# Side-chain edits in a minibinder against a Bacteroidales DUF2750 protein

A methionine on a surface helix, flanked by acidic residues and a glycine-rich loop, marked the site studied on the DUF2750 domain-containing protein from Bacteroidales. An 81-residue minibinder was edited against it. All structures and binding effects were computed rather than measured, and may be mistaken.

Target sequence: MNRQEFIDRIIEIAESQGFSVSTEINGDDVEFTFSQYTDFGQDFCFWATMQNYDIYTLIEEVDNYYEGYDPDEEAMLWVGPDGHGKNGAPYRLTDVVKDMEQCEQMIKNLSDALSEANNKEILWEQPNS

Starting binder: QTLEEALDDLRARVQRAQAEKAAAGGDAELSPEAMLNIFFGLREAAKEAETEEEKERVLQILGQLGSPEAVDYARYYFNRR

Here is the predicted structure of the unmutated complex.
């Protein structure tokens, strides 16, 4: 599998979980930007970098983001002075928290999907090692 | 920090928010800054509130604010923790 085919495979996996994906290639590193609208209409977006075309670095970064994600803190930032709620979004705080819990689940879905595909692709990529 | 210290802090935050609400006409929604301040106080009190009686004390303080939204959030927070 060449480098572009590897990137396309990762994009396909993320798209299967509902994400739109863009990429920026910087030498041996690929920065993925994953985005998906929530049910409340938030344009949720985050990025993660795969270093040296090592899928484990991407999985680790997504998994770390999931583990550090706190829906209550994200909701507080949303309703704070710089957040979307200041501009008249008709969200109850509980609904904002539920929206951020959806974002948390999206991150977990991606982490799980990448890990599963990697387990299968380890067996599939044995000719390259 | 003890539960009593966290509750006293939350009461002070609620009192400041009540004063802001009264200055804005009594029926005004809390500012984002006031809501954030209340939620920080709530999180600290919630760390110390372990029993249902202790959680009810937190809810009683928030109820004095007159904001059903604050009470609803606190109940949702406790149900997940």

The binder's helix 2 lay across target M76, while helix 4 met target L93, V97 and nearby charged residues. Each mutant was made from, and compared with, the best design so far, called the baseline. Edits always refer to binder residues.

## 1. L36->H

Binder L36 rested against target M76. With histidine there, the mutant ranked about level with the baseline and was not kept. H36 retained M76 and reached target G80, but binder P32 lost G80, so the changes may have cancelled.

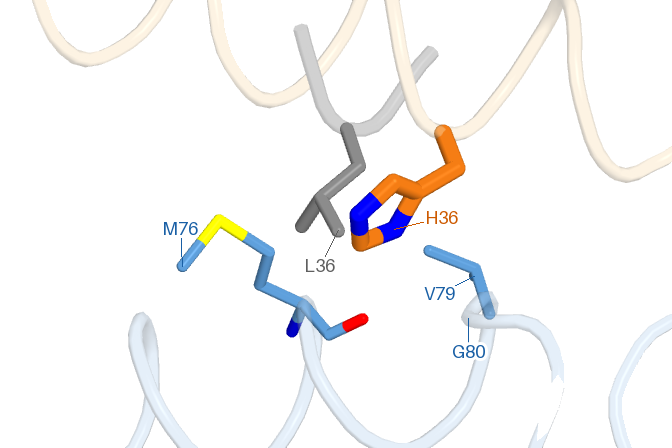
L36->H near target M76, V79 and G80, with the old side chain gray, the new one orange and target residues blue. These views use one predicted model apiece and draw its polar contacts as dashes; only those that persist from model to model count as bonds in the text.

## 2. Y76->Q/Y77->N

On helix 4, Y76 lay against target T94, V97, K98 and E101, hydrogen-bonding to E101, while Y77 touched target D72. Replacing both with amides was predicted to diminish binding. No reliable pose emerged; the smaller polar groups probably could not replace the rings' packing surface.

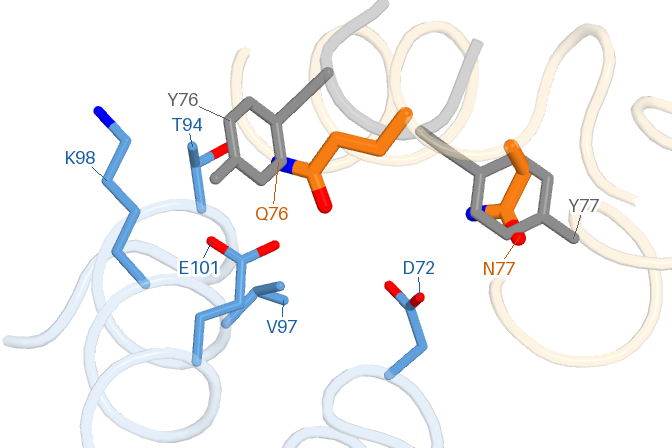
Y76->Q/Y77->N laid onto the baseline pose, near target D72, V97 and E101.

## 3. F39->D/Y76->H/R80->A

F39 covered target M76 and L93, Y76 spanned the patch around target V97, and R80 formed salt bridges with target D72 and E101. The mutant ranked lower and could not be placed with confidence. Charge beside hydrophobic residues, a smaller ring or the missing salt bridges could each have contributed.

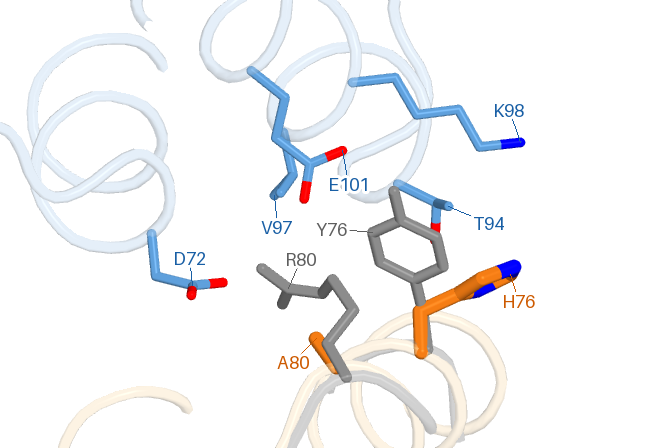
Y76->H/R80->A laid onto the baseline pose, near target D72, V97 and E101.

## 4. F39->L/R43->L

Leucines replaced F39, which contacted target M76 and L93, and R43, which paired with target D70 and E73. The ranking hardly moved, and the baseline stayed. The binding geometry became uncertain, leaving unexplained why removing the arginine's charge cost so little.

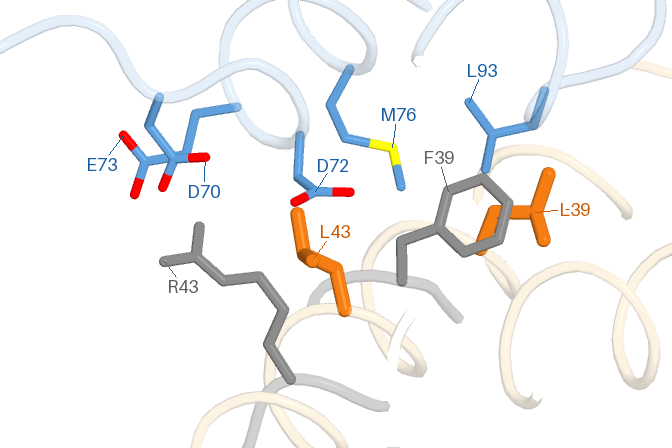
F39->L/R43->L with target D70, E73, M76 and L93.

## 5. P32->L/L36->Y/D72->Q

P32 touched target G80, L36 touched target M76, and binder D72 formed a salt bridge with target R92. Predicted binding was essentially unchanged, and the edits were not retained. Y36 stayed on M76, while L32 only grazed target V79 and Q72 brushed target R92 and T94. Gains and losses may have offset one another.

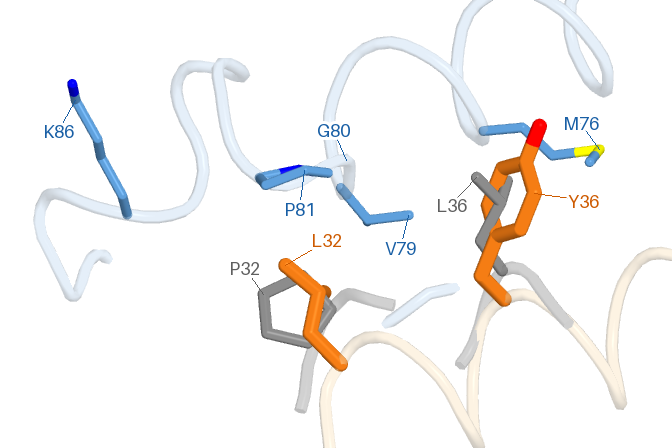
P32->L/L36->Y with target M76, V79 and G80.

## 6. P32->T/Y76->W

P32 sat against target G80, and Y76 combined packing around target V97 with a hydrogen bond to E101. This mutant ranked below the baseline. Its pose was unresolved. Tryptophan is bulkier than tyrosine and lacks its hydroxyl, a plausible mismatch, although the threonine could also have mattered.

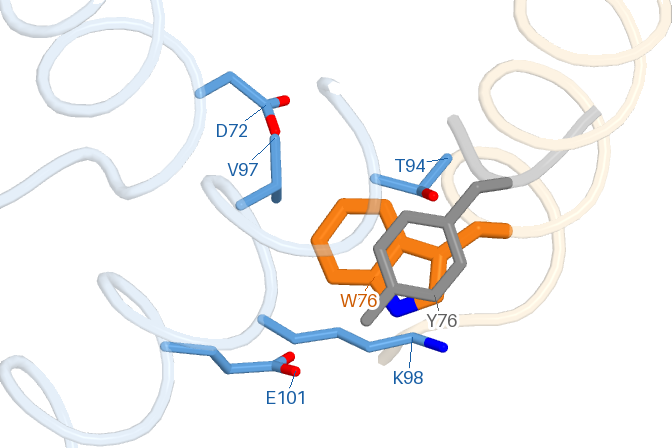
Y76->W with target T94, V97, K98 and E101.

## 7. P32->R/F39->M/E69->D

P32 met target G80, F39 met target M76 and L93, and E69 lay against L93 and hydrogen-bonded to its backbone. Together the edits were predicted to boost binding, and all entered the baseline. R32 now leaned on target V79, M39 kept the phenylalanine's partners, and D69 lightly touched target R92 and L93. Flexible methionine may have fitted the hydrophobic surface better, but this mutant isolated no single edit.

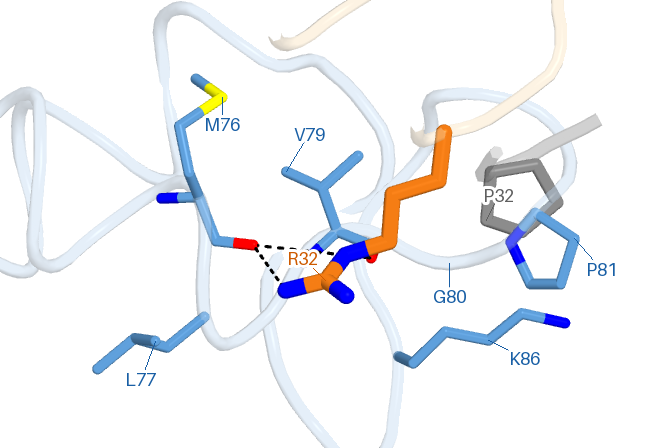
P32->R with target V79, G80, P81 and K86.

## 8. L30->F/R80->V

Loop residue L30 had no persistent target contact, whereas R80 bridged target D72 and E101. The mutant ranked far lower, with no dependable pose. Valine cannot pair with carboxylates, which offered a likely reason, though the loop edit may have been costly too.

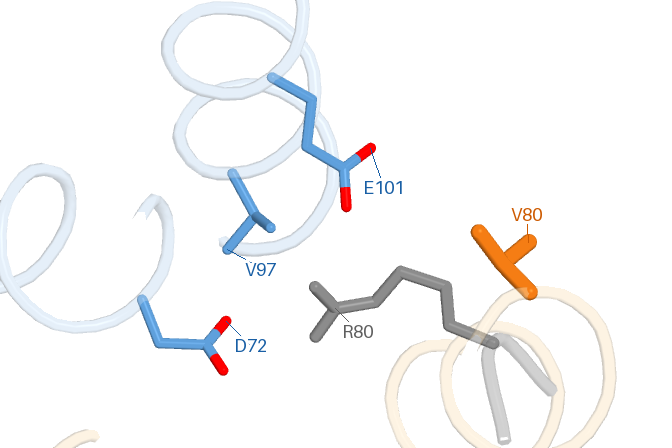
R80->V with target D72, V97 and E101.

## 9. D69->V/D72->H

Binder D69 skimmed target R92 and L93, and binder D72 paired with R92. Predicted binding fell sharply when both were replaced. The complex was not confidently modelled, but removing negative charge beside the target's arginine was a plausible cause.

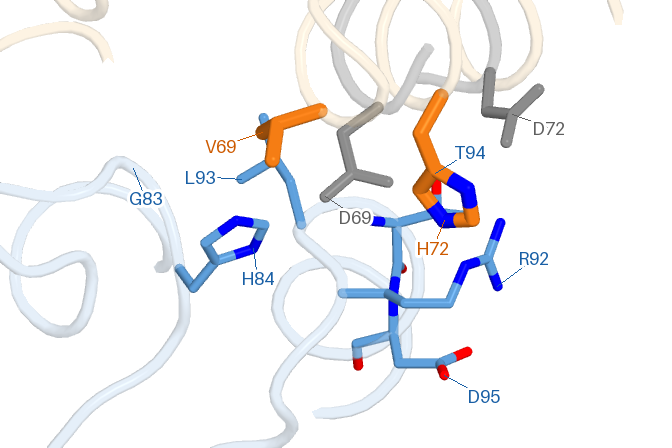
D69->V/D72->H laid onto the baseline pose, near target R92, L93 and T94.

## 10. L36->H

Histidine again replaced L36, which still lay on target M76, now in the baseline carrying R32, M39 and D69. The mutant ranked lower, and its placement was uncertain. Since the same edit had earlier been neutral, tolerance for a polar ring here apparently depended on the surrounding residues.

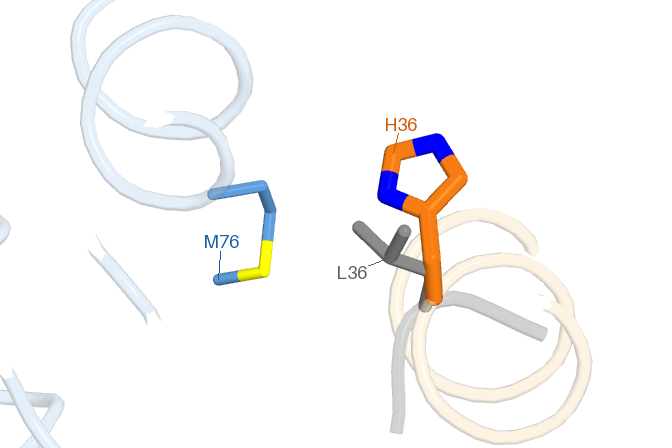
L36->H laid onto the baseline pose, beside target M76.

## 11. L30->Q

L30, in the loop before helix 2, made no lasting contact with the target. Glutamine there was predicted to diminish binding greatly. No trustworthy pose resulted, and interface contacts did not explain the loss. The leucine may have supported the binder's own structure.

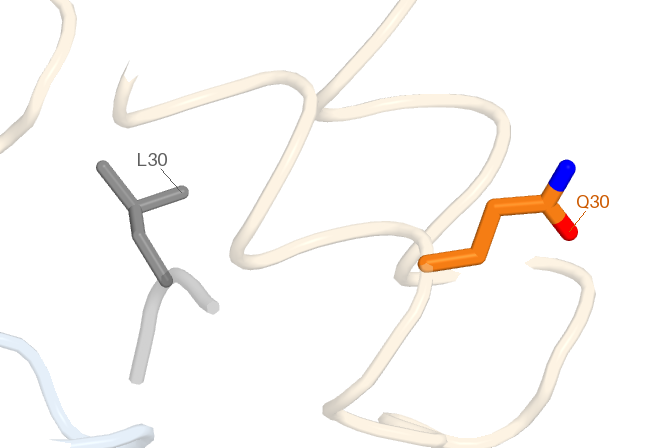
L30->Q laid onto the baseline pose, with no target residue near enough to draw.

## 12. L36->Y/E52->P

L36 contacted target M76, while E52 on helix 3 had no regular target partner. The mutant ranked far higher and became the baseline. Y36 covered both M76 and target G80, binder R32 gained a hydrogen bond to the G80 backbone, and binder Y76 regained contact with target V97. P52 remained off the interface.

A broad ring can lie close against glycine, which has no side chain, so tyrosine may have seated helix 2 against the target loop. However, Y36 had brought no net gain in mutant 5, and an indirect contribution from proline could not be excluded.

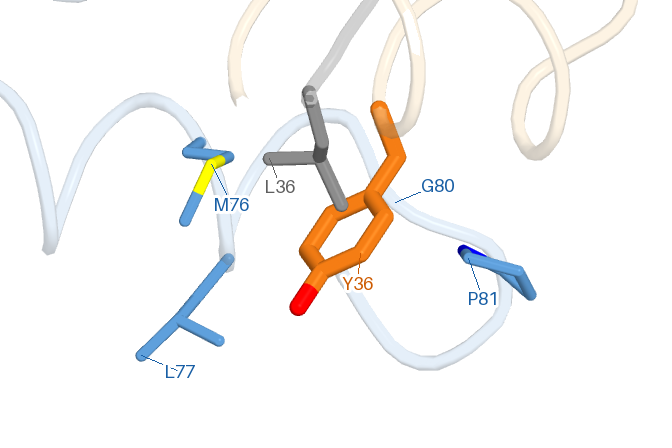
L36->Y with target M76, L77, G80 and P81.

## 13. M35->Y/M39->V/Y73->V

All three original residues touched target L93. M39 also met target A75 and M76, while Y73 met target V97 and hydrogen-bonded to target D72. The combination ranked far below the baseline and gave no clear pose. Adding bulk at one position while shortening the others probably disrupted the packing around L93.

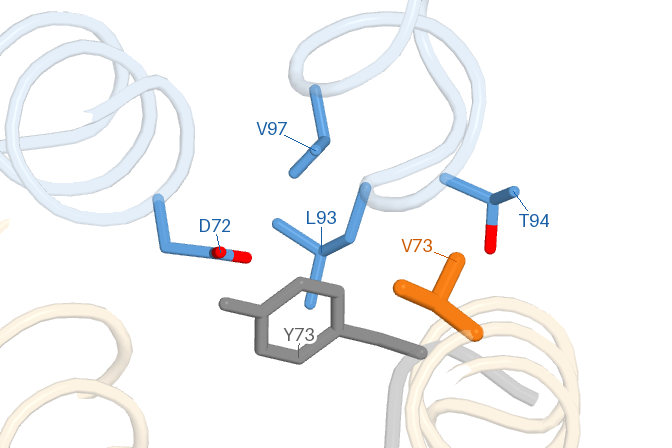
Y73->V laid onto the baseline pose, near target D72, L93 and V97.

## 14. D69->K/Y76->L

By now D69 lay against target R92 and L93 and hydrogen-bonded to the L93 backbone; Y76 still reached from target T94 to E101. A large loss of binding was predicted. The arrangement was poorly defined, but lysine may have been repelled by R92, and leucine could not supply tyrosine's hydrogen bond.

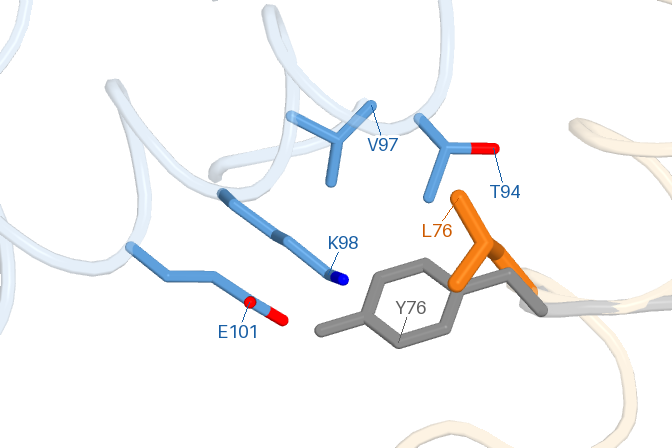
Y76->L laid onto the baseline pose, near target T94, V97, K98 and E101.

## 15. D69->V/R80->Y

D69 accepted a backbone hydrogen bond from target L93, and R80 paired with target D72 and E101. Their replacement sent the mutant far down the ranking, without a credible pose. Losing complementary charges at both ends of helix 4 was a likely reason, though their shares could not be separated.

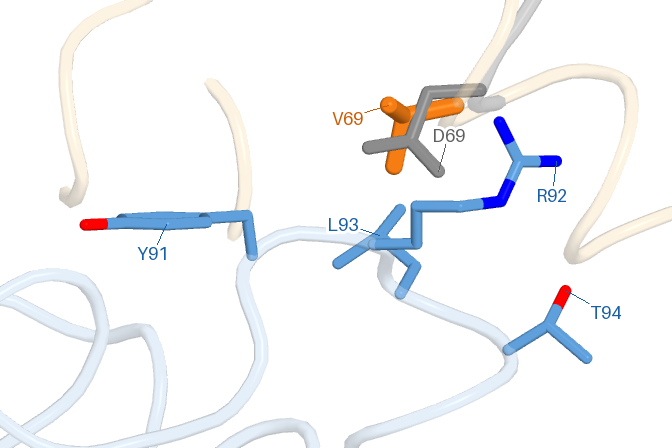
D69->V laid onto the baseline pose, near target Y91, R92 and L93.

## 16. Y76->V

This edit changed only the tyrosine lying across target T94, V97, K98 and E101. It was predicted to diminish binding severely. V76 scarcely reached T94, V97 and E101, and binder R43 lost its salt bridge to target D70. Valine appeared too short for the patch, and the distant loss suggested that the binder had shifted.

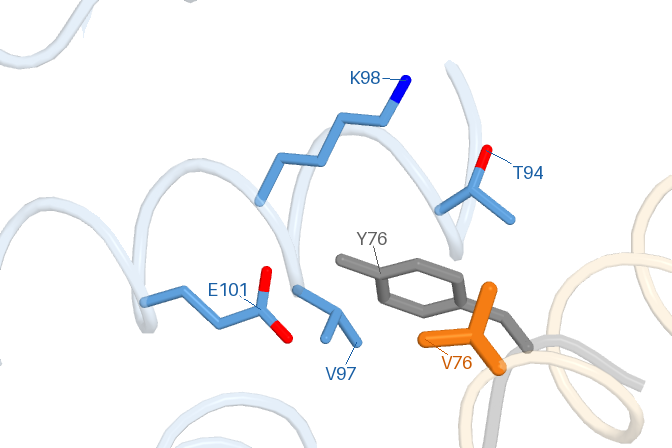
Y76->V with target T94, V97, K98 and E101.

## 17. A70->M

Binder A70 on helix 4 made only glancing contact with target L93. The methionine mutant ranked higher and was carried forward. M70 settled against L93, although binder M39 lost contact with target A75. The longer nonpolar side chain probably filled space that alanine had left beside the leucine.

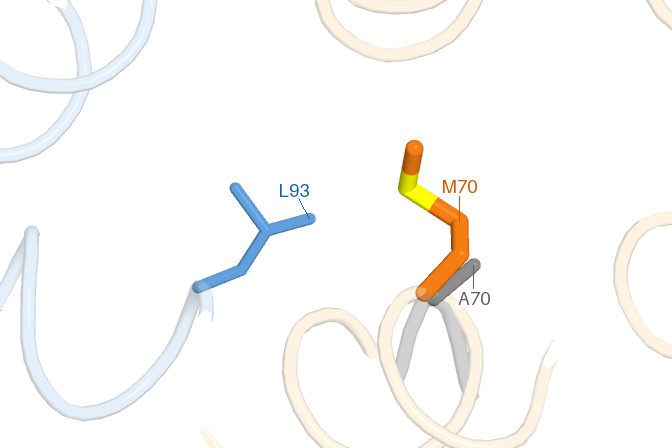
A70->M with target L93.

## 18. F40->V/Y76->R

F40 rested on target M76, and Y76 occupied the surface around target V97 and E101. The resulting design ranked much lower. V40 hardly reached M76, while R76 kept V97 and formed a salt bridge with E101 but lost target T94 and K98. Binder R32 lost contacts with target G80 and G83, and binder M35 left target L93. New interactions, including a salt bridge from binder R43 to target E73, apparently could not compensate for the lost packing.

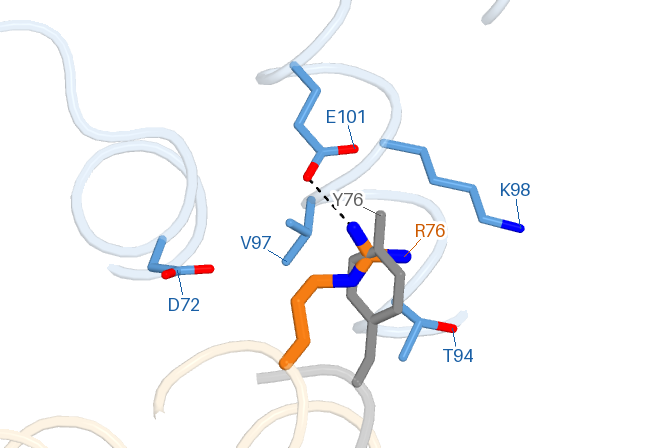
Y76->R with target T94, V97, K98 and E101.

## 19. M39->F

M39, now against target M76 and V79, was returned to the original phenylalanine. This reversal was predicted to diminish binding substantially. F39 kept the same partners, but packing was lost between binder R32 and target G80, binder R43 and target M76, and binder D69 and target R92. The rigid ring may have displaced its neighbours in an interface that accommodated flexible methionine.

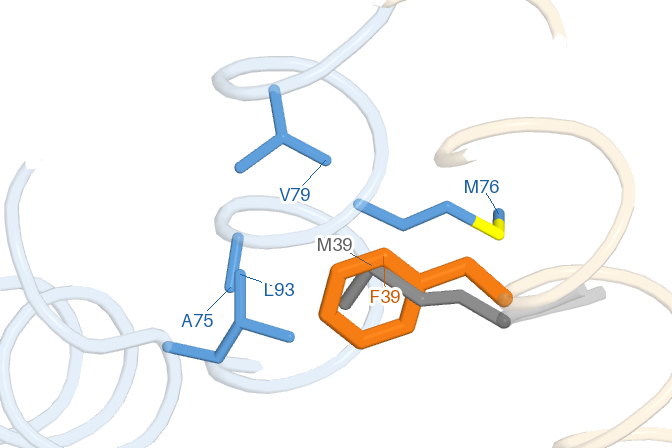
M39->F with target A75, M76, V79 and L93.

## The final design and what the target favored

The best design was mutant 17, which carried P32->R/L36->Y/F39->M/E52->P/E69->D/A70->M. It ranked far higher than the starting binder, and its interface was predicted with confidence.

Final binder: QTLEEALDDLRARVQRAQAEKAAAGGDAELSREAMYNIMFGLREAAKEAETPEEKERVLQILGQLGSPDMVDYARYYFNRR

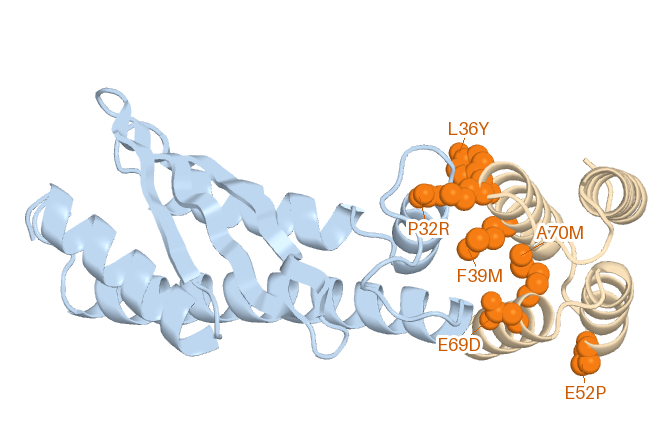
The final complex, with the target pale blue, the binder pale orange and side chains that differ from the start as orange spheres.

The predictions favored a hydrophobic centre fitted around target M76 and L93. Binder Y36, M39 and F40 covered the methionine, while M35, M70 and Y73 surrounded the leucine. Single edits supported a flexible side chain at binder position 39, a long nonpolar one at 70, and tyrosine at 76, whose ring and hydroxyl suited target V97 and E101.

Around this centre, the favored design offered complementary polar groups. Binder R32 hydrogen-bonded to the backbone of target G80 and G83, binder D69 and D72 paired with target K86 and R92, and binder R43, R80 and R81 met the acidic patch of target D70, D72 and E101. None of these was edited alone, so their individual importance was less certain.

The predictions argued against glutamine at binder position 30, histidine at 36 and a return to phenylalanine at 39. Every mutant that replaced binder Y76 or R80, or removed the acid at position 69, also ranked lower.